# Fitting a minibinder to a charged face of 8-oxo-dGTP diphosphatase

Charged side chains are comfortable in water, and a binder that covers them has to offer something in return. This site on 8-oxo-dGTP diphosphatase from Thermoplasmata posed that problem across a surface of strands and loops, where arginines and glutamates lay among tyrosines and exposed backbone.

The target sequence: MRRVTAAVAVKGGRVLLARRREGDEMGGYWEFPGGEVEEGECDAGCLRREIREELGVSCSVLEKLGEFEDPEAGITLVAYLVDLPEEGYKLASHREVRWVYLARIERYQMPPLDREIVKKLRTLTRP

The starting 64-residue minibinder: RPPREAELAARLAEPLRREAERNGIPNLPEPPRPAVGGSAASDEEDLVDYLFALIEYILRALAQ

In silico complex, binder last:
């Protein structure tokens, strides 16, 4: 199982999503930024590295939201709440980065595991 | 010619937000930020999303 991190930034009813470039079957899909954990790397180190590489900013890694598996793809997606700047992004691999309203997030096309993150997040943000 | 949804949403959201603040409703959704790499059309959709998020939040707060 490959271990892939997801950074979940929440601010003012919004979450940060990144839109994949065209080029494969998931082109144009919206996802939480992150990436594969490398050999000798912990989850938090991976998140800091990936956010720096993808968005050009630093982040603070907060609590884990959960782990979500896709056995057919051989992936464990591990999601953490993070704190990161609301602006100043420099994109490297994504075509778009947007703070989207959690209340309206269903209108964004997302991979299935990222949808599981949304479901978990909603259980935690209810009044 | 009718106003576009985004233009209408922008005109409605700020007075609604101010009224909610006056009535002490805390932690209101924040206004949208422009995307990086996005389009004007996508930013306009954010304005509509903001209005709906604001309405939904207020209604939930009043129902408690």
């Amino acid at each position: 199982m490959r271990r892939v991190t997801a950074a979940v930034a929440v601010k003012g009813g919004r979450v940060l999503l990144a839109r994949r470039r065209e080029g494969d079957e998931m082109g144009g899909y919206w996802e939480f930024p992150g990436g594969e954990v490398e050999e000798g790397e912990c989850d938090a180190g991976c998140l800091r590295r990936e956010i720096r590489e993808e968005l050009g900013v630093s982040c603070s890694v907060l609590e884990k939201l959960g782990e979500f598996e896709d056995p057919e793809a051989g992936i464990t997606l591990v999601a953490y709440l993070v704190d990161l700047p609301e602006e100043g992004y420099k994109l490297a691999s994504h075509r778009e980065v947007r703070w989207v309203y959690l209340a309206r997030i269903e209108r964004y096309q997302m991979p299935p595991l990222d949808r599981e993150i949304v479901k978990k997040l909603r259980t935690l943000t209810r009044p | 010619r009718p106003p576009r949804e985004a233009e209408l949403a922008a005109r409605l959201a700020e007075p609604l937000r101010r009224e909610a603040e006056r009535n002490g409703i805390p932690n209101l959704p924040e206004p949208p930020r422009p995307a990086v790499g996005g389009s004007a059309a996508s930013d306009e959709e954010d304005l509509v999303d903001y209005l709906f998020a604001l309405i939904e939040y207020i209604l939930r707060a009043l129902a408690q």

All structures and binding outcomes here were computed, and none was measured. The binder met the target through a long loop and its second helix. Each mutant was compared with the parent sequence, meaning the best design up to that point.

## The helix face and the loop's charge

The first mutant changed Y to E at position 50, where the binder's helix rested on target Y101. The computed result was far weaker binding, with no reliable placement on the target. Replacing an aromatic ring with a carboxylate probably removed useful nonpolar contact and put a charge where it was hard to solvate.

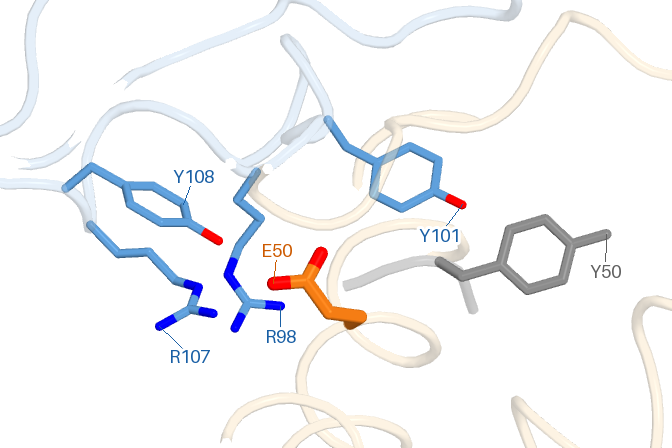
Y to E at position 50, overlaid on the earlier pose near target R98, Y101, R107 and Y108, with the old side chain gray, the new one orange and target residues blue. The close-ups each come from a single predicted structure, whose polar contacts are dashed; the discussion ignores those that don't recur across predictions.

Next came R to E at position 33. This loop arginine formed a salt bridge with target E86, though it also lay near the positive target R14. The edit was likely a setback. E33 now faced the like charge of E86, and that repulsion plausibly outweighed a new hydrogen bond from binder P31's backbone to R14. Binder D43 also lost its salt bridge to target R98.

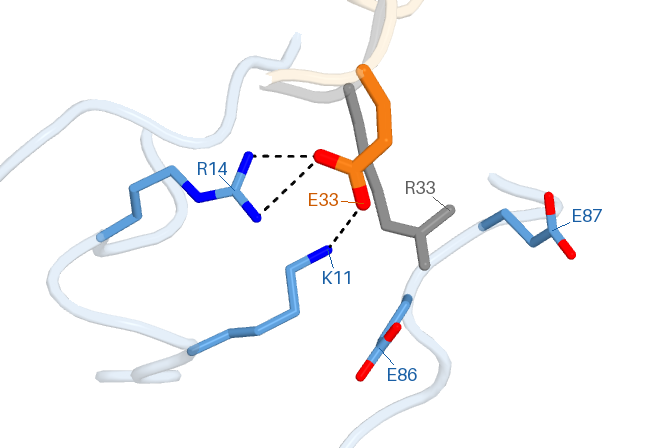
R to E at position 33, with target K11, R14, E86 and E87.

R to D at position 60 altered a helix residue with no consistent target contact. Predicted binding was about equal to that of the parent sequence, which stayed in place. D60 did form a salt bridge with target R126, but an exposed pair at the periphery may gain little over contact with water.

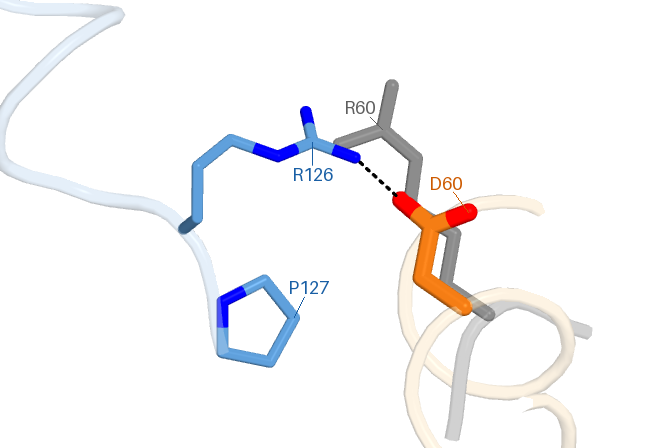
R to D at position 60, with target R126 and P127.

## The loop along the target's strand

One mutant combined A to P at position 35 with E to D at position 45. The alanine nestled against target E96 and R98, and the glutamate paired with target R107. This variant was predicted to engage far less strongly, and its pose was uncertain. Proline may have distorted the loop, or the shorter aspartate may have fallen short of its partner.

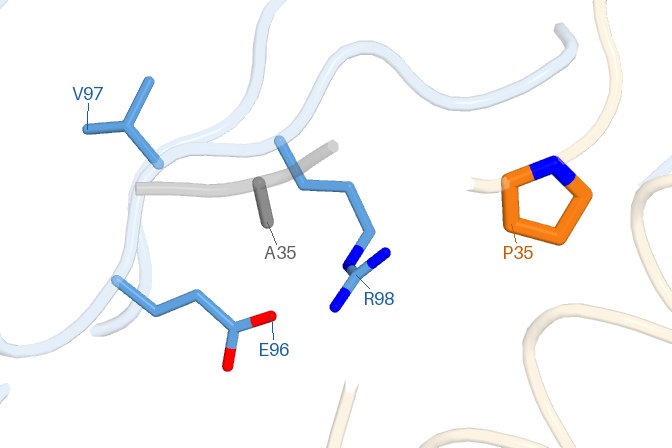
A to P at position 35, overlaid on the earlier pose beside target E96, V97 and R98.

R to N at position 33 removed the partner of target E86, while Q to F at position 64 replaced the terminal residue touching target P127. Modelled binding deteriorated sharply, and no dependable complex emerged. Losing the positive charge at 33 would fit the earlier glutamate result, though the phenylalanine could also have contributed.

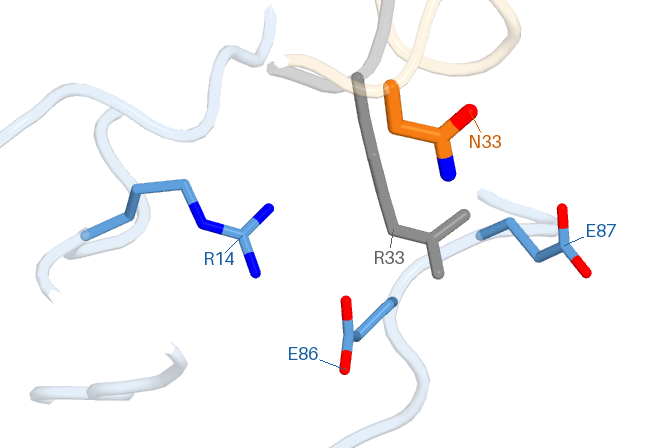
R to N at position 33, overlaid on the earlier pose near target R14, E86 and E87.

A to R at position 35 put a long, charged side chain where a methyl group had met target E96 and R98. This was probably a far worse binder. The pose shifted, R35 found no lasting partner, and binder P32 and R33 lost their packing on target Y101 and E86. The spot seemed too cramped for arginine.

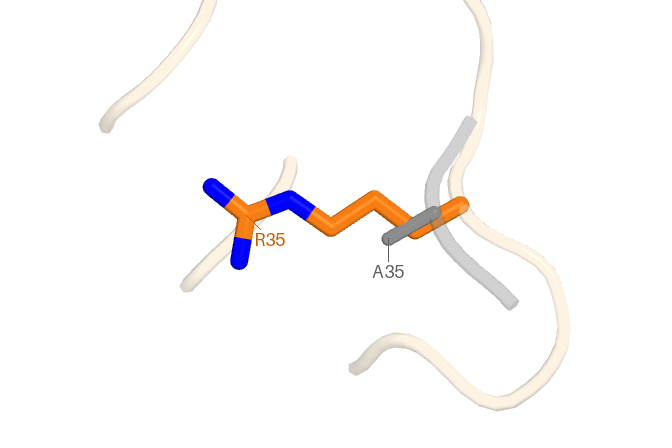
A to R at position 35, with the old binder laid onto the new pose and no target residue close enough to draw.

## Where the loop meets the helix

G to K at position 38 came with S to D at position 42. The glycine grazed target E96 and R98, and the serine's backbone hydrogen-bonded to R98. Computed binding was much weaker, with no convincing pose. Either the lysine or the aspartate could have disturbed the turn into the helix.

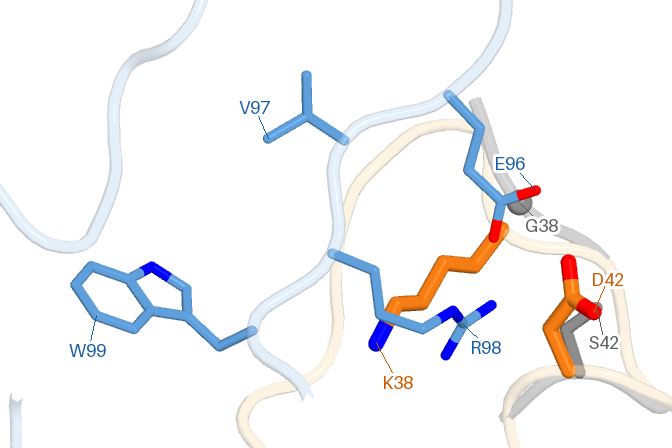
S to D at position 42 and G to K at position 38, overlaid on the earlier pose beside target E96, V97, R98 and W99.

D to A at position 43 removed an acid paired with target R98. In the predictions, this was a step backward. A43 made no sustained contact. Binder S42 formed new hydrogen bonds to target E96 and R98, and binder E45 moved from target R107 to R98, but binder P32 left target Y101. The rearrangement apparently failed to repay what was lost.

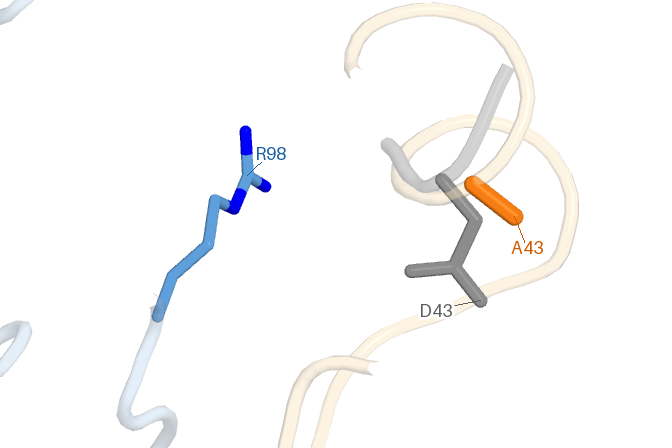
D to A at position 43, with target R98.

The next mutant carried S to W at position 42, the site of the backbone bond to target R98, and E to F at position 56, which skimmed target A103. Its predicted binding was judged worse. W42 had no stable contact, F56 only brushed target A103 and R104, and binder D46 stopped packing on R98. Neither ring seemed to find much surface to cover.

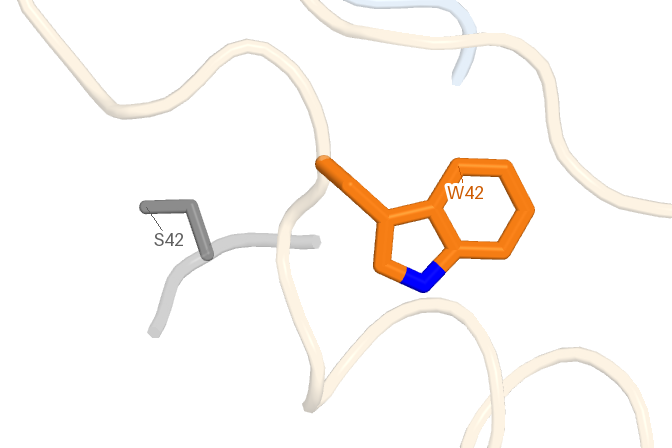
S to W at position 42, with the old binder laid onto the new pose and no target residue close enough to draw.

## Side-chain shape in the helix and loop

E to Y at position 56 revisited that light contact with target A103. The variant was expected to bind about as strongly as the parent sequence, which was kept. Y56 did pack against A103, but an alanine at the rim probably offered too little surface to matter.

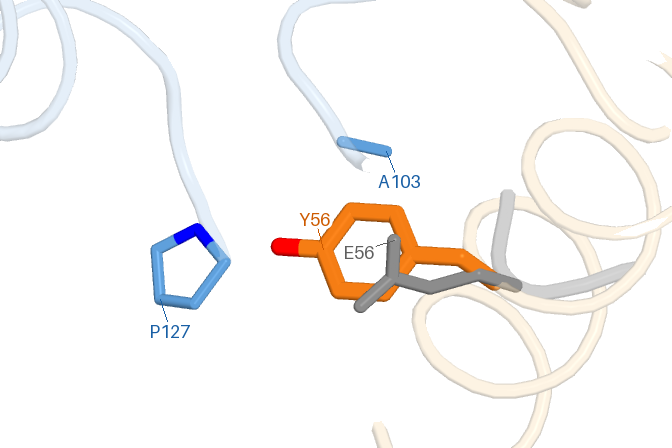
E to Y at position 56, with target A103 and P127.

A to P at position 53 changed a small helix residue lying against target Y101. Predicted binding fell steeply, and the binder could not be placed with confidence. Proline lacks the amide hydrogen that a helix needs, so it likely bent the segment facing that tyrosine.

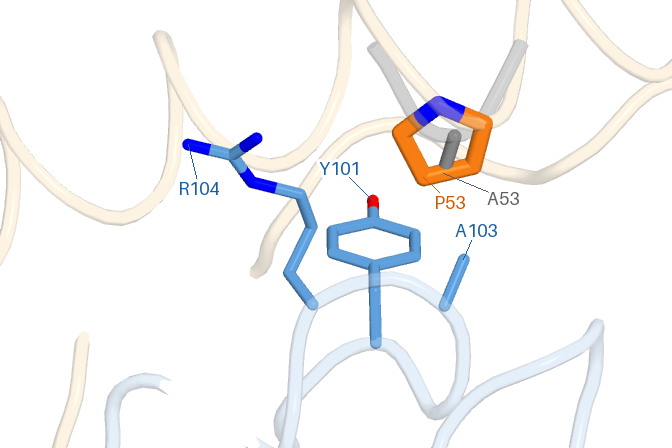
A to P at position 53, with target Y101, A103 and R104.

V to I at position 36 accompanied Q to Y at position 64, next to target P127. The valine sat against target Y89 and L91 and made a backbone-to-backbone hydrogen bond with target V97. The pair probably made a much poorer binder, with no trustworthy pose. One extra carbon might have crowded that backbone pairing, but the terminal tyrosine could not be ruled out.

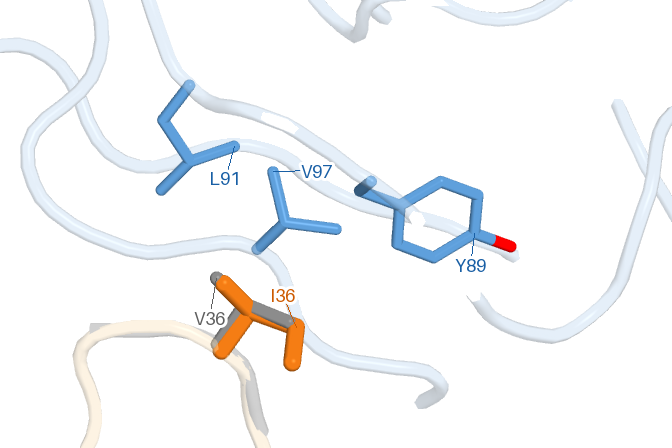
V to I at position 36, with target Y89, L91 and V97.

## Around the target's arginines

S to G at position 42, whose backbone bonded to target R98, was combined with R to D at position 60, which had no regular partner. Computed binding was tighter, and this mutant became the parent sequence, carrying both edits forward. G42 kept the backbone bond, while D60 only grazed target R126, so the contacts did not explain the gain. Since D60 had been neutral alone, glycine may have eased the start of the helix, although it was never tried by itself.

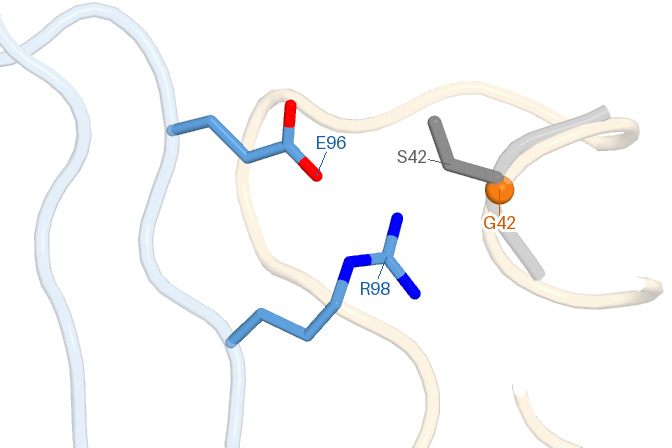
S to G at position 42, with target E96 and R98.

A to L at position 35, beside target E96 and R98, was paired with F to K at position 52, where the ring lay against target R104. This was likely a large setback, and the pose was unresolved. Leucine may have been too bulky, as arginine had seemed to be, while lysine would have brought a positive charge up to R104.

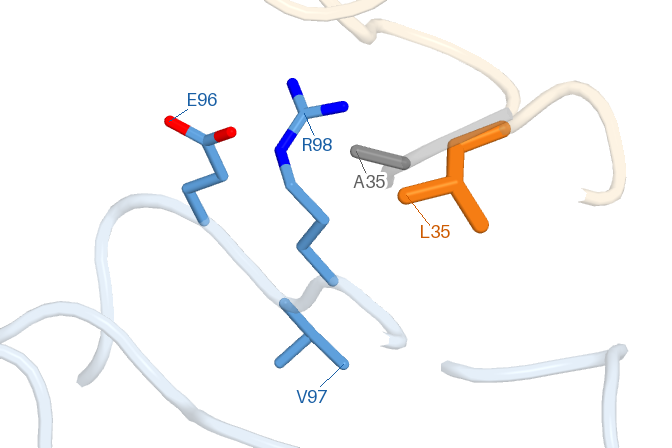
A to L at position 35, overlaid on the earlier pose beside target E96, V97 and R98.

D to S at position 43 again removed a salt bridge to target R98. Against the new parent sequence, modelled binding was judged far worse. S43 held no steady contact, binder G42 lost its bond to R98, and binder D46 and D49 lost packing on target R98 and R107. The aspartate had apparently helped seat this end of the helix.

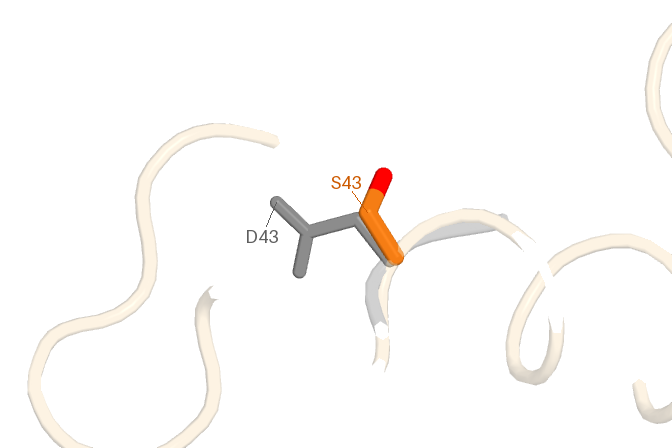
D to S at position 43, with the old binder laid onto the new pose and no target residue close enough to draw.

D to Y at position 43 replaced the same acid, together with D to E at position 49. D49 packed against target Y101, R104 and R107 and formed salt bridges with both arginines. The variant was predicted to engage less strongly. E49 kept the bridges but not the packing, and Y43 found no partner. The pose shifted, bringing binder V36 to target E87 and taking binder P32 off Y101. Losing D43 would fit the earlier results, but either edit could have been responsible.

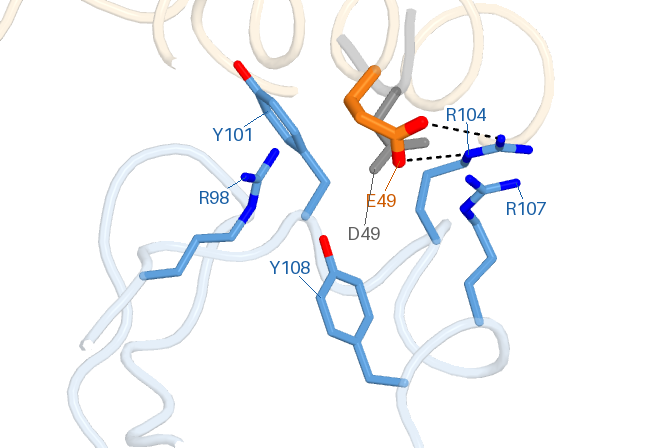
D to E at position 49, with target R98, Y101, R104, R107 and Y108.

## Aromatic and backbone contacts

V to F at position 36 enlarged the residue against target Y89 and L91, and F to H at position 52 changed the ring on target R104. Predicted binding dropped heavily, leaving no credible pose. Crowding at 36 or a smaller, more polar ring at 52 could each account for it.

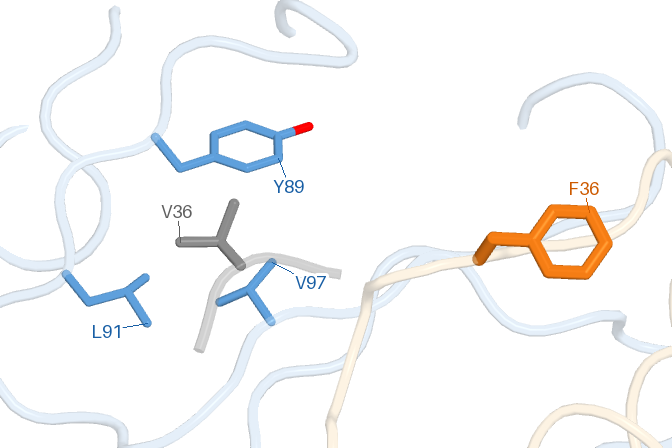
V to F at position 36, with target Y89, L91 and V97.

D to N at position 46 neutralized a residue that both packed on target R98 and formed a salt bridge with it. This was probably a better binder, and it became the parent sequence. N46 hydrogen-bonded to the backbone of target W99 and packed on target Y101, which also gained a bond from binder P31's backbone. Binder E45 picked up R98 as G42 and D43 let go of it. Unlike a carboxylate, an amide can donate a hydrogen bond, which may have suited this exposed strand better than another charge.

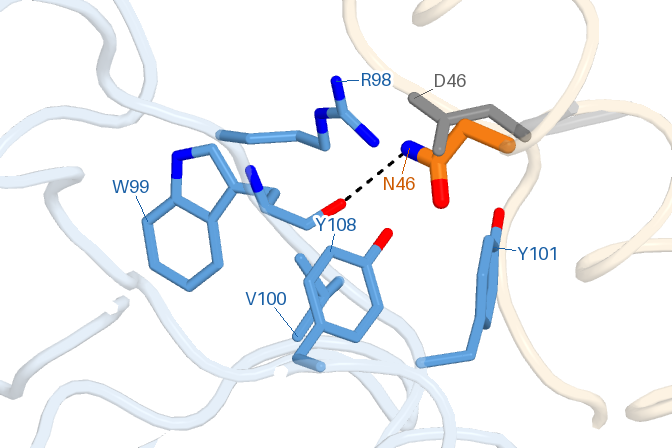
D to N at position 46, with target R98, W99, V100, Y101 and Y108.

E to V at position 30 altered a loop residue that packed on target G12 and used its backbone to bond with both G12 and target Y101. The computed outcome was far weaker binding. V30 kept only the Y101 bond, and the bonds from binder P31 to Y101 and from binder N46 to target W99 disappeared, despite a few new contacts elsewhere. Valine's branching near the backbone may have reshaped the loop.

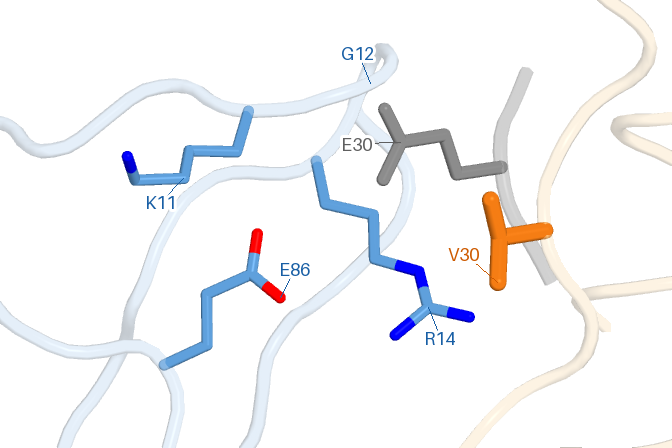
E to V at position 30, with target K11, G12, R14 and E86.

## What this surface asks of a binder

The best design carried S to G at position 42, D to N at position 46 and R to D at position 60. It was predicted to bind far better than the start, with a confidently modelled interface.

Its sequence: RPPREAELAARLAEPLRREAERNGIPNLPEPPRPAVGGSAAGDEENLVDYLFALIEYILDALAQ

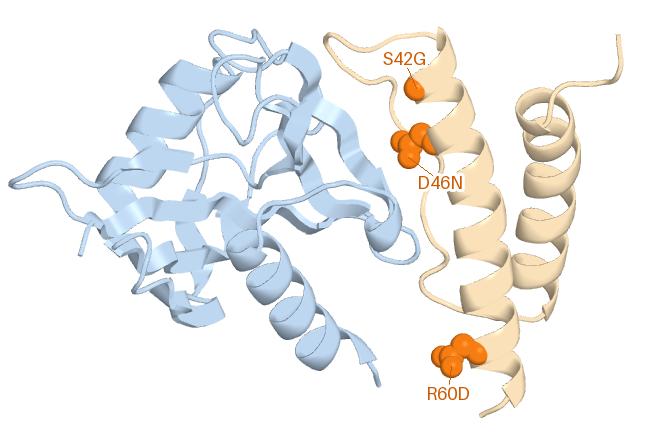
The final complex, with the target pale blue, the binder pale orange and side chains that differ from the start shown as orange spheres.

The predictions favored surrounding target Y101 with the binder's loop prolines, Y50, a small A53 and a neutral N46 able to bond to the target's backbone. They also favored keeping binder E30 against target G12 and a positive residue at position 33, which ended up paired with target E87 and resting on target W99. Position 35 appeared to need a small side chain. V36 and F52 looked worth keeping for their nonpolar contacts, though both were changed only in double mutants.

Binder acids E45 and D49 served target R98, R104 and R107. Every replacement of D43 was predicted to bind worse, although all came before N46, after which its salt bridge was gone. Glycine was the favored residue at 42, at least alongside D60, while added contacts at 56 and 60 made little difference alone.

The modelled results argued against proline within the helix, bulk along the loop's contact with the target strand, and acids at 33 or 50. Even beside the arginines, they favored a well-placed hydrogen bond donor at 46 over one more negative charge.